The target was a Cro/Cl family transcriptional regulator from Enterobacterales.

Target sequence: MMTFTLRDYVSENGQVKAGKHLGVTQIAISKALRSGRHIFVNVSDGKVTAYETKPFPSKTKKQHGSSGFPAVCAQQDEV

Starting nanobody, numbered sequentially along the chain: QLQLVETGGGLVKPGGSLRLSCVVSGFTFGIFKMAWVRQAPGKELEWVSTIFFVDGSTYYEDSVRGRFTISTDNAKNTLYLQMSSLKPEDTAVYYCARGRGPDYYNLSRMDPWGQGTQVTVSS

Predicted complex (target, then binder):
């Protein structure tokens, strides 16, 4: 089993084939590539599947910049 | 190291058949495509055929369609070109190459290339 990003898969095979192999439209592939989503493609013995990940922990969009939650930040680094 | 090695070339009479092989090492077919490209004496490189690993779809230059068949054997990491009804104009050095990008015929996006095998069709 080999794993590739959706972007690399599409770069080598085109959006039409990617859509066909993943059971979605070419337009859906185009939208996925523009979205910044973390999508990966598994290839094994002619079978193609995809999955999506998201960061852990989830980032907040408005981090308090250098405002310093030293104690809070220290707790966040525990694991 | 990425390496492609062609074999199976030779001298054949018009109407004859040959099967070319290309053994691939240093990478698996993966999401790539594999192609055959030829160069006749004094001529420029000419794309011949491409196969996409991900779905087995095949594409051929018009003059070889119906006479040549591209295929792969994934267990042996080997690409083939079955040539039939050979004509003198098929005389060339035949290269296998890995195609990059979504276009199946763009010679400038092929990397790596094999060293080539000579096919001569003459009575």
């Amino acid at each position: 089993m080999m794993t590739f990003t959706l972007r690399d898969y599409v770069s080598e095979n085109g959006q039409v084939k990617a859509g066909k192999h993943l059971g979605v439209t070419q337009i859906a592939i185009s939208k996925a590539l523009r979205s910044g989503r973390h999508i990966f493609v598994n290839v094994s013995d002619g079978k193609v599947t995809a999955y999506e990940t998201k960061p852990f922990p989830s980032k907040t969009k408005k981090q308090h910049g250098s405002s310093g939650f030293p104690a809070v930040c220290a707790q966040q680094d525990e694991v | 190291q990425l390496q492609l090695v062609e074999t199976g070339g030779g001298l054949v009479k018009p109407g004859g058949s040959l099967r070319l092989s290309c053994v691939v090492s240093g990478f698996t077919f993966g999401i790539f495509k594999m192609a055959w490209v030829r160069q006749a004496p004094g001529k420029e490189l000419e794309w011949v055929s491409t196969i996409f690993f991900v779905d087995g779809s095949t594409y051929y230059e018009d003059s070889v369609r119906g006479r040549f068949t591209i295929s792969t054997d994934n267990a042996k990491n080997t690409l083939y070109l079955q040539m039939s009804s050979l004509k003198p104009e098929d005389t060339a050095v035949y290269y296998c190459a890995r195609g990059r990008g979504p276009d199946y015929y763009n010679l400038s996006r092929m990397d790596p290339w094999g060293q080539g095998t000579q096919v001569t069709v003459s009575s």

Every structure and outcome here was computed, and none rests on a binding measurement.

## Mutant 1: F29Y+F52W

Variant F29Y+F52W behaved in the predictions as a much improved binder and became the best design so far. In CDR1, F29 had made no lasting contact, whereas Y29 lay against target M2 and F4 and hydrogen-bonded to the T3 backbone. In CDR2, W52 kept the packing against target K17 and added a hydrogen bond to N13. Binder F32 also took over target F4 and Y9 from binder I31. Both new side chains pair a ring with a hydrogen-bond donor, which plausibly helped, but neither was tested alone.

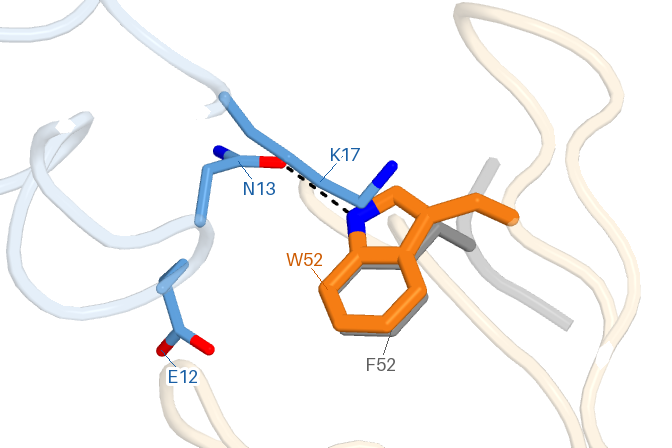
F52W beside target E12, N13 and K17, with the old side chain in gray, the new one in orange and target residues in blue. Only one of the repeated predictions is pictured each time, with dashes for its possible hydrogen bonds; the text follows the consensus of the predictions, so the two can differ.

## Mutant 2: K33R+W52F

Carrying K33R+W52F, the nanobody was predicted to bind far more weakly than the best design so far. Binder K33 had hydrogen-bonded to the backbone of target E12, but R33 found no stable partner. F52 still met target K17 but lacked the bond to N13. A new contact between binder P102 and target G14 apparently could not offset these polar losses.

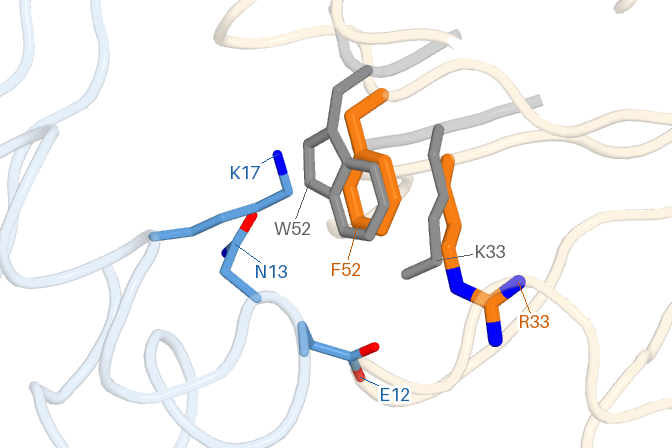
W52F and K33R with target E12, N13 and K17.

## Mutant 3: F32H+W52Y

The computed expectation was that F32H+W52Y greatly weakened binding. Binder F32 had rested against target F4, Y9, E12 and N13, and W52 against K17. The mutant could not be placed reliably, so its contacts were unknown. Histidine may have been too polar for the target's aromatic patch, and tyrosine holds its donor in a different place from tryptophan.

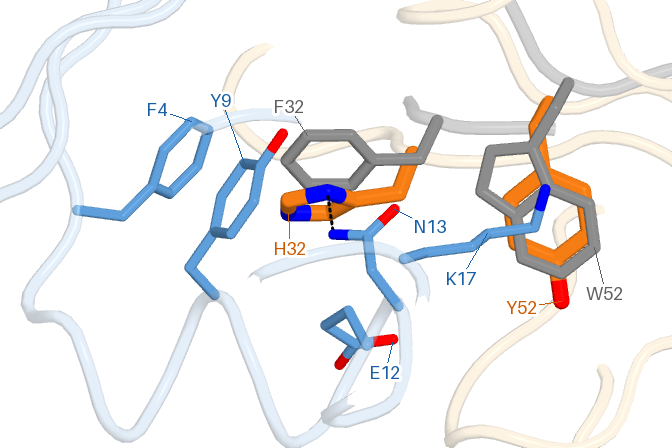
F32H and W52Y with target F4, Y9, E12, N13 and K17.

## Mutant 4: V54N+R100Y+R109N

Assessed computationally, V54N+R100Y+R109N fell far short of the best design so far, and no trustworthy complex emerged. Binder V54 had touched target H21, R100 in CDR3 had formed a salt bridge with target E12, and binder R109 had no regular partner. Losing the charge at 100 or the nonpolar surface at 54 could each have contributed.

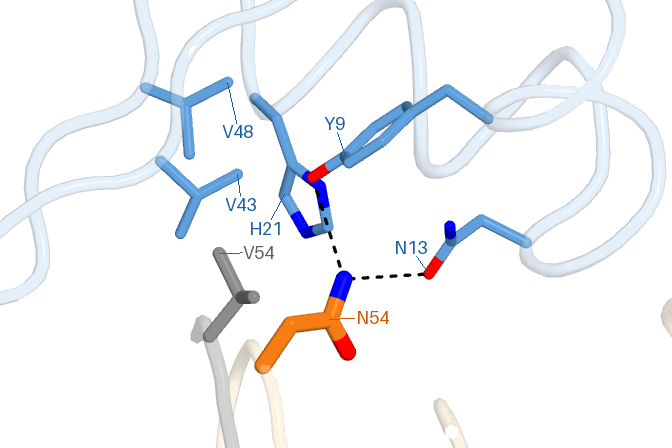
V54N among target Y9, N13, H21, V43 and V48.

## Mutant 5: Y29R+G30P

When the binder took on Y29R+G30P, the predicted result was a loss of binding. R29 still reached target M2 but gave up the tyrosine's contact with F4 and its bond to the T3 backbone. P30 settled against target M2 and F4, which glycine had only grazed, yet that packing seemed a poor substitute.

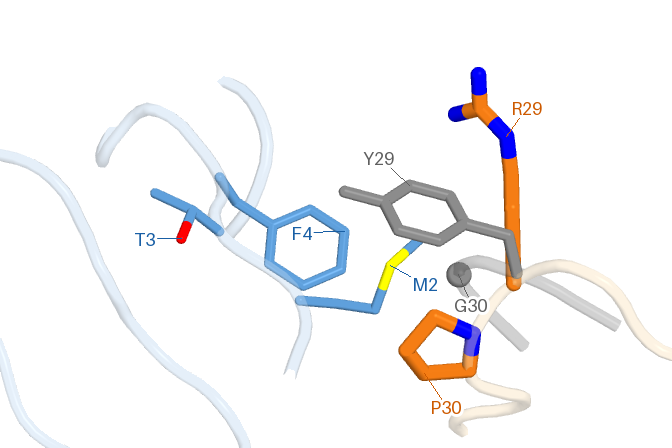
Y29R and G30P next to target M2, T3 and F4.

## Mutant 6: W52L+R100K+R109Q

Variant W52L+R100K+R109Q was modelled as a severely compromised binder, with no dependable placement on the target. Leucine could not supply the hydrogen bond from binder W52 to target N13. Lysine preserved the charge that binder R100 had offered target E12, but that did not rescue the combination.

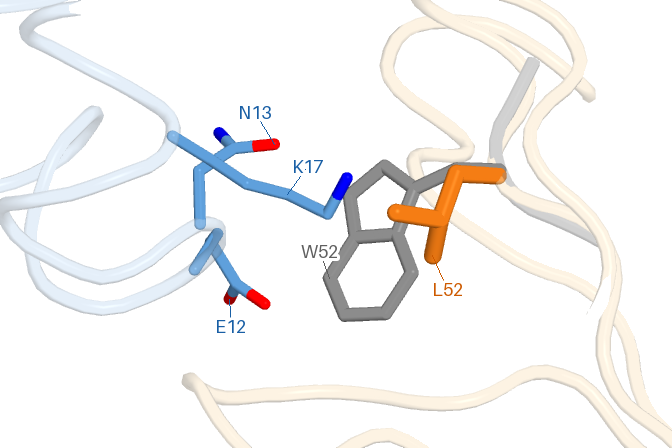
W52L laid onto the earlier design's pose, with target E12, N13 and K17.

## Mutant 7: Y29G+W52R+Y59F

With Y29G+W52R+Y59F, the nanobody was expected to be a far weaker binder than the best design so far. Its position was uncertain, leaving only the old contacts as a guide. Glycine removed the ring that had covered target M2 and F4, arginine put a positive charge where tryptophan had met target K17, and phenylalanine lacked the hydroxyl that had linked binder Y59 to that same lysine.

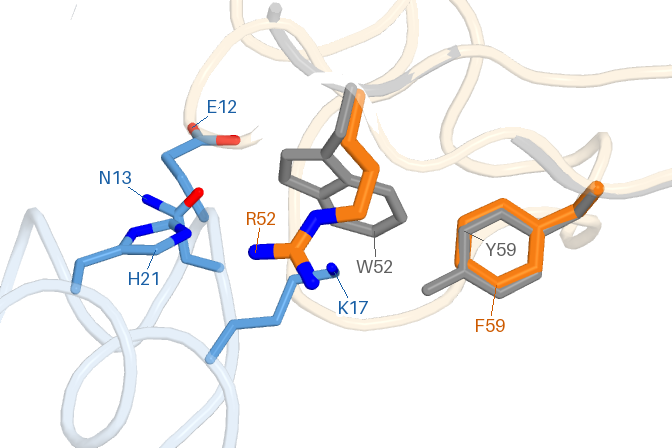
W52R and Y59F overlaid on the earlier design's pose, with target E12, N13, K17 and H21.

## Mutant 8: Y29Q+G101R

The prediction was that Y29Q+G101R sharply weakened binding, and it yielded no credible bound arrangement. Glutamine lacked the flat ring that binder Y29 had laid against target M2 and F4. Binder G101 had bonded to target E12 through its backbone, and arginine added bulk at this close approach. Their separate effects were unresolved.

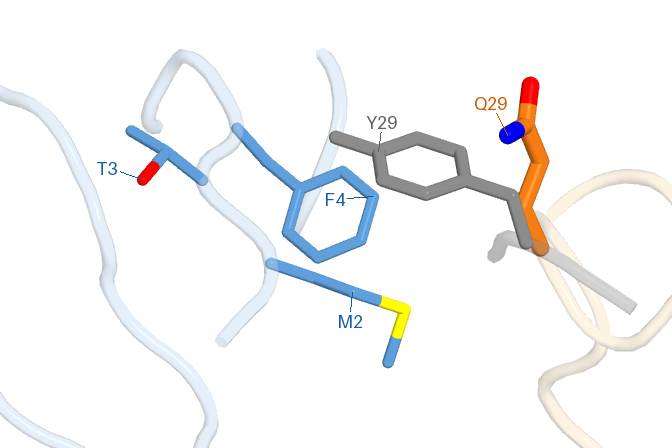
Y29Q placed on the earlier design's pose, with target M2, T3 and F4.

## Mutant 9: Y29S+K33R+W52T

On assessment, Y29S+K33R+W52T was predicted to underperform the best design so far by a wide margin. The replaced binder residues had hydrogen-bonded to target T3, E12 and N13, respectively. No reliable structure showed what remained, but serine and threonine were probably too short to stand in for the large rings.

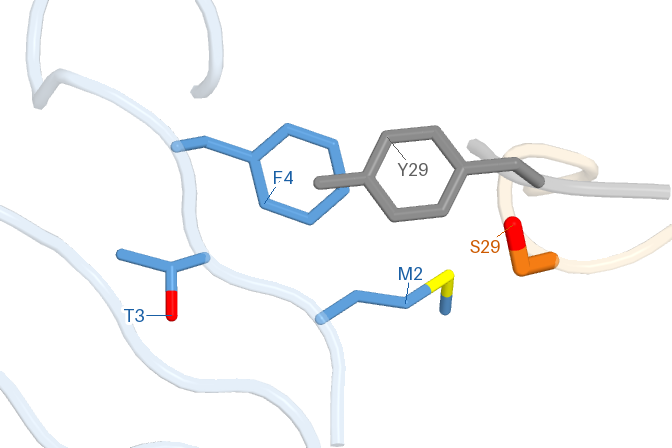
Y29S superimposed on the earlier design's pose, with target M2, T3 and F4.

## Mutant 10: Y29W+F32L

Giving the binder Y29W+F32L resulted in a loss of computed binding. W29 retained target M2 but lost F4 and the bond to the T3 backbone, suggesting that an aromatic ring alone did not reproduce tyrosine's fit. L32 kept target F4, Y9 and E12 but, unlike phenylalanine, did not reach N13.

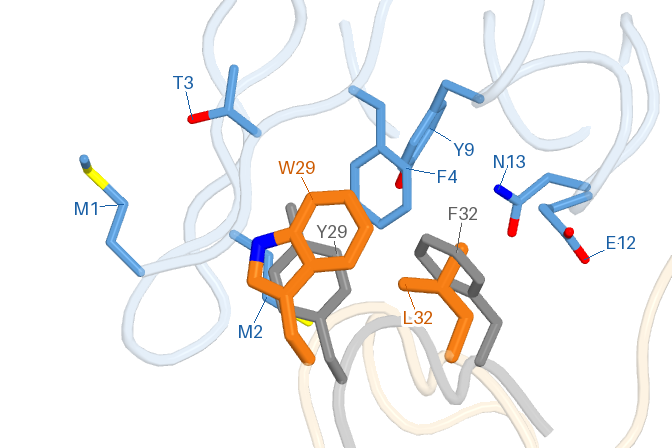
F32L and Y29W with target M2, T3, F4, Y9, E12 and N13.

## Mutant 11: F32I+W52N+P102S

Variant F32I+W52N+P102S behaved as a much poorer binder in the calculations, which left its orientation unsettled. Binder F32 and W52 had both engaged target N13, while P102 had only brushed target S11 through G14. Removing the rings therefore seemed the likelier cause, although losing proline could also have loosened CDR3.

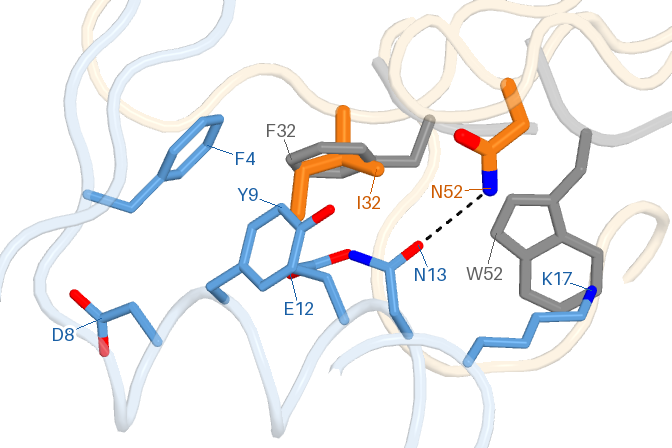
F32I and W52N near target F4, D8, Y9, E12, N13 and K17.

## Mutant 12: G30S+G101Y

Carrying G30S+G101Y, the nanobody was predicted to bind much less well than the best design so far. Binder G30 had skimmed target M2 and F4, and the G101 backbone had bonded to target E12. Replacing these glycines may have crowded the interface or altered the loops, but there was no convincing complex in which to check.

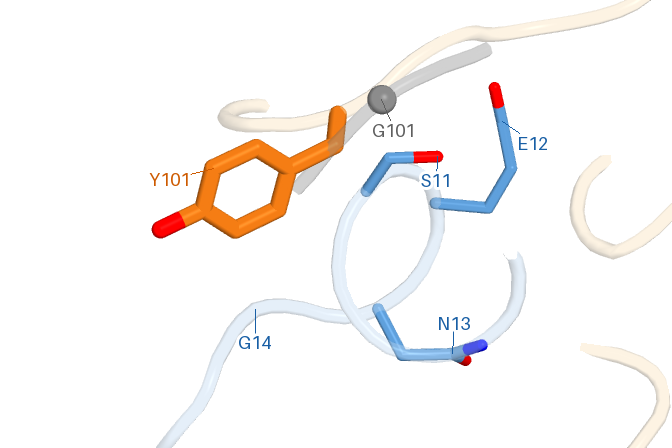
G101Y beside target S11, E12, N13 and G14.

## Mutant 13: Y29F+W52L+G101N

The modelling suggested that Y29F+W52L+G101N greatly weakened binding, and it gave no clear binding geometry. Binder F29 lacked the hydroxyl for the target T3 backbone, and L52 had no side-chain donor for target N13. Whether N101 could preserve glycine's backbone bond to target E12 remained unknown.

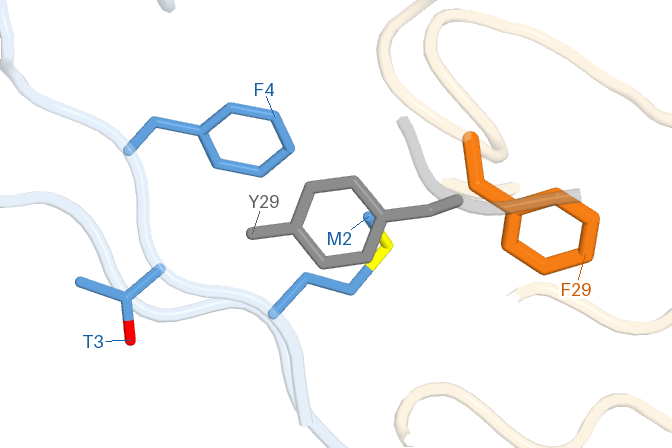
Y29F with target M2, T3 and F4.

## Mutant 14: F32L+S57I

Once evaluated, F32L+S57I trailed the best design so far in predicted binding. L32 again missed target N13, and I57 in CDR2 scarcely met target K17, to which serine had hydrogen-bonded. The losses spread to unchanged residues: binder Y29 left target F4, and binder K33 and Y59 lost their bonds to target E12 and K17, respectively. This hinted at a shift across the interface.

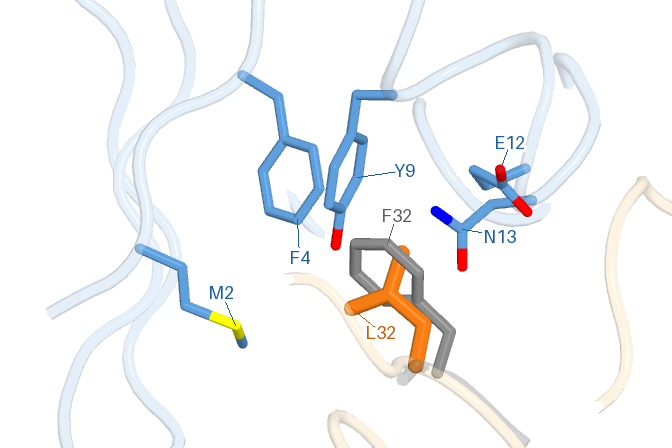
F32L among target M2, F4, Y9, E12 and N13.

## Mutant 15: Y29N+F32V+W52E

When the binder took on Y29N+F32V+W52E, the computed result was a large loss of binding. The mutations removed the rings that had covered target M2, F4, Y9 and K17. Glutamate might in principle have paired with target K17, but no well-defined complex supported that, and the lost packing surface probably mattered more.

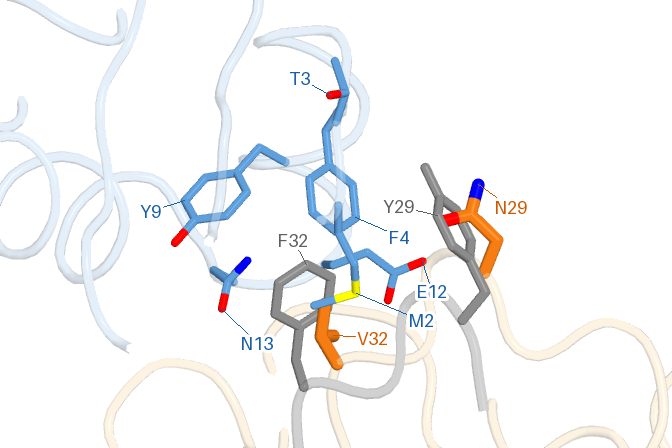
F32V and Y29N with target M2, T3, F4, Y9, E12 and N13.

## Mutant 16: F53L+S57D+G99A

Variant F53L+S57D+G99A behaved as an improved binder in the predictions and became the best design so far, retaining F29Y+F52W. Where S57 had hydrogen-bonded to target K17, D57 formed salt bridges with both K17 and K20. Binder D55 also gained packing and a salt bridge with target K20. Matching these helical lysines with more negative charge was the simplest explanation. Binder positions 53 and 99 had no persistent target contact before or after, although indirect contributions could not be excluded.

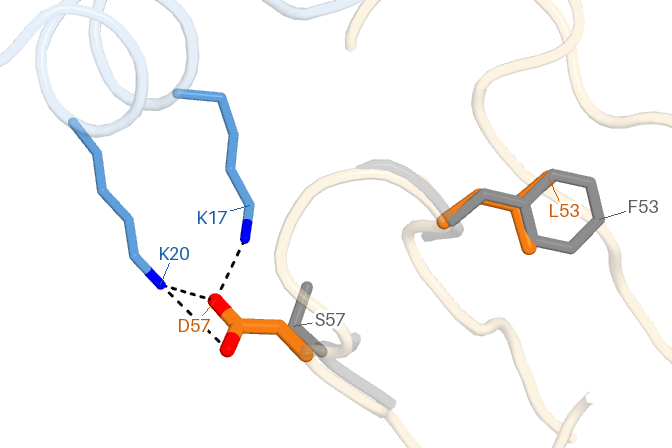
S57D and F53L with target K17 and K20.

## Mutant 17: Y29W+V54K+G101A

With Y29W+V54K+G101A, the nanobody was expected to bind far more weakly than the best design so far. W29 covered target M2 and F4 but lost the bond to T3, and K54 exchanged valine's contact with target H21 for V43. A101 lost the backbone bond to target E12. Binder R98 picked up a salt bridge to that glutamate, apparently too little to compensate.

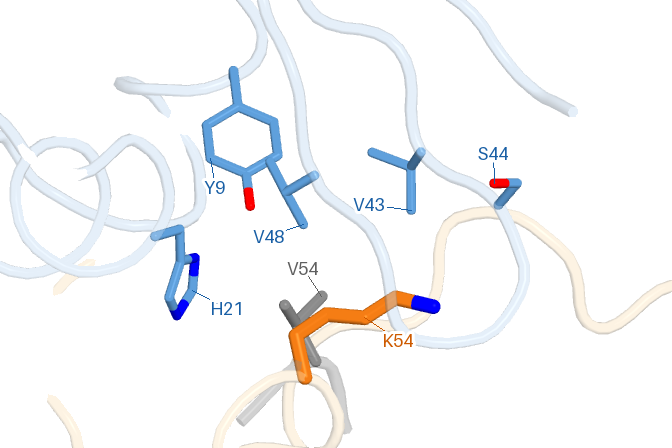
V54K among target Y9, H21, V43, S44 and V48.

## Mutant 18: F32Y+G101R

The computed estimate was that F32Y+G101R weakened binding. Y32 kept all of phenylalanine's partners, and R101 retained the backbone bond to target E12 while adding a hydrogen bond to S11. Binder V54 gained target V48, and binder P102 gained target E12 and N13. The contacts did not explain the decline.

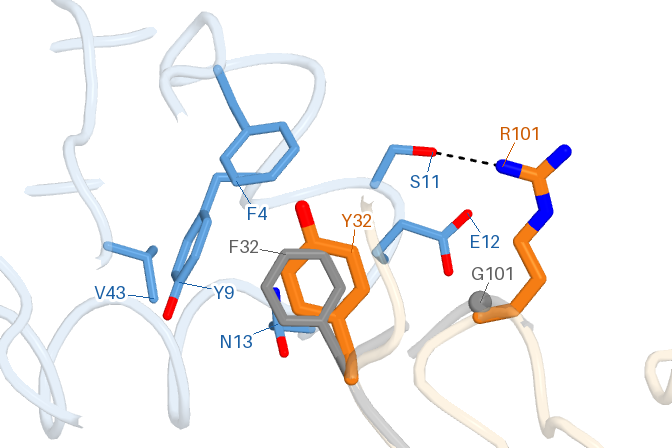
F32Y and G101R with target F4, Y9, S11, E12, N13 and V43.

## Mutant 19: V54G+R100G

Assessed by prediction, V54G+R100G performed far below the best design so far. G54 lost the packing against target H21, and G100 lost both the packing and the salt bridge at target E12. Binder W52 also stopped packing against target N13. Binder R98 again paired with target E12, but seemingly could not make up for the missing side chains.

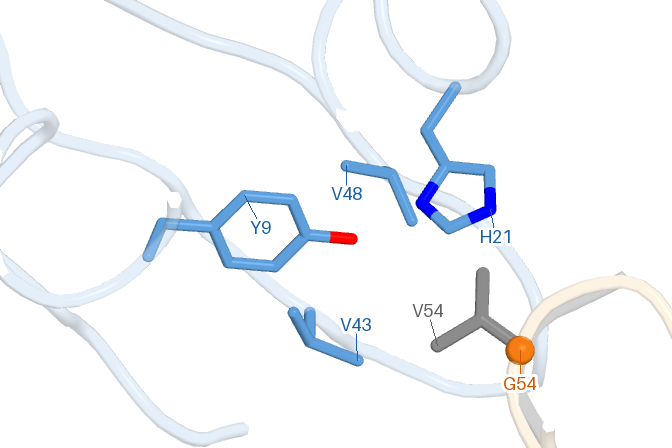
V54G near target Y9, H21, V43 and V48.

## The resulting design and the target's preferences

The best design overall was mutant 16, which carried F29Y+F52W+F53L+S57D+G99A relative to the start. It was predicted to bind far better than the starting nanobody, with moderate confidence in the modelled interface.

Final sequence: QLQLVETGGGLVKPGGSLRLSCVVSGFTYGIFKMAWVRQAPGKELEWVSTIWLVDGDTYYEDSVRGRFTISTDNAKNTLYLQMSSLKPEDTAVYYCARARGPDYYNLSRMDPWGQGTQVTVSS

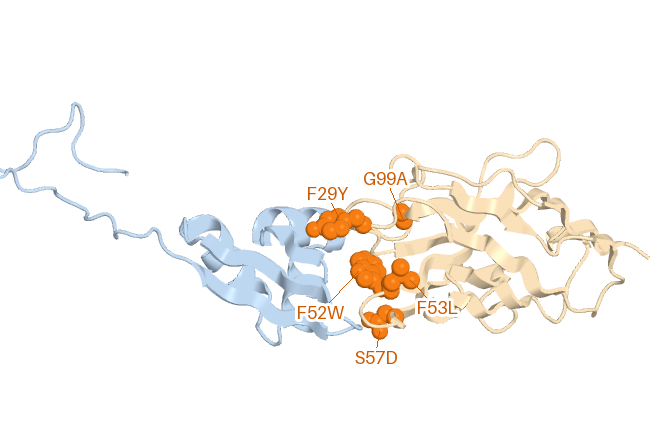
The whole final complex, with the target in pale blue, the binder in pale orange and side chains that differ from the start as orange spheres.

Because every mutant combined mutations, preferences at single positions remained inferences. In CDR1, the predictions favored tyrosine at 29, to cover target M2 and F4 and bond to the strand backbone at T3. They favored phenylalanine at 32, against target F4, Y9, E12 and N13. Target E12 was best served by binder K33 at its backbone, a salt bridge from R100 and a backbone bond from G101.

In CDR2, they favored tryptophan at 52, which both packed and hydrogen-bonded at target N13, and a compact nonpolar residue, valine, at 54 against target H21. Aspartates at 55 and 57 complemented target K17 and K20, with the hydroxyl of binder Y59 also holding K17.

The predictions argued against shrinking or exchanging the rings at binder 29, 32 and 52, replacing G101, removing the charge at 100, or adding positive charge to CDR2. Even conservative substitutions appeared in losing combinations, and extra contacts alone did not ensure better predicted binding. What they favored was aromatic packing with well-placed hydrogen bonds, together with acidic side chains facing the target's lysines.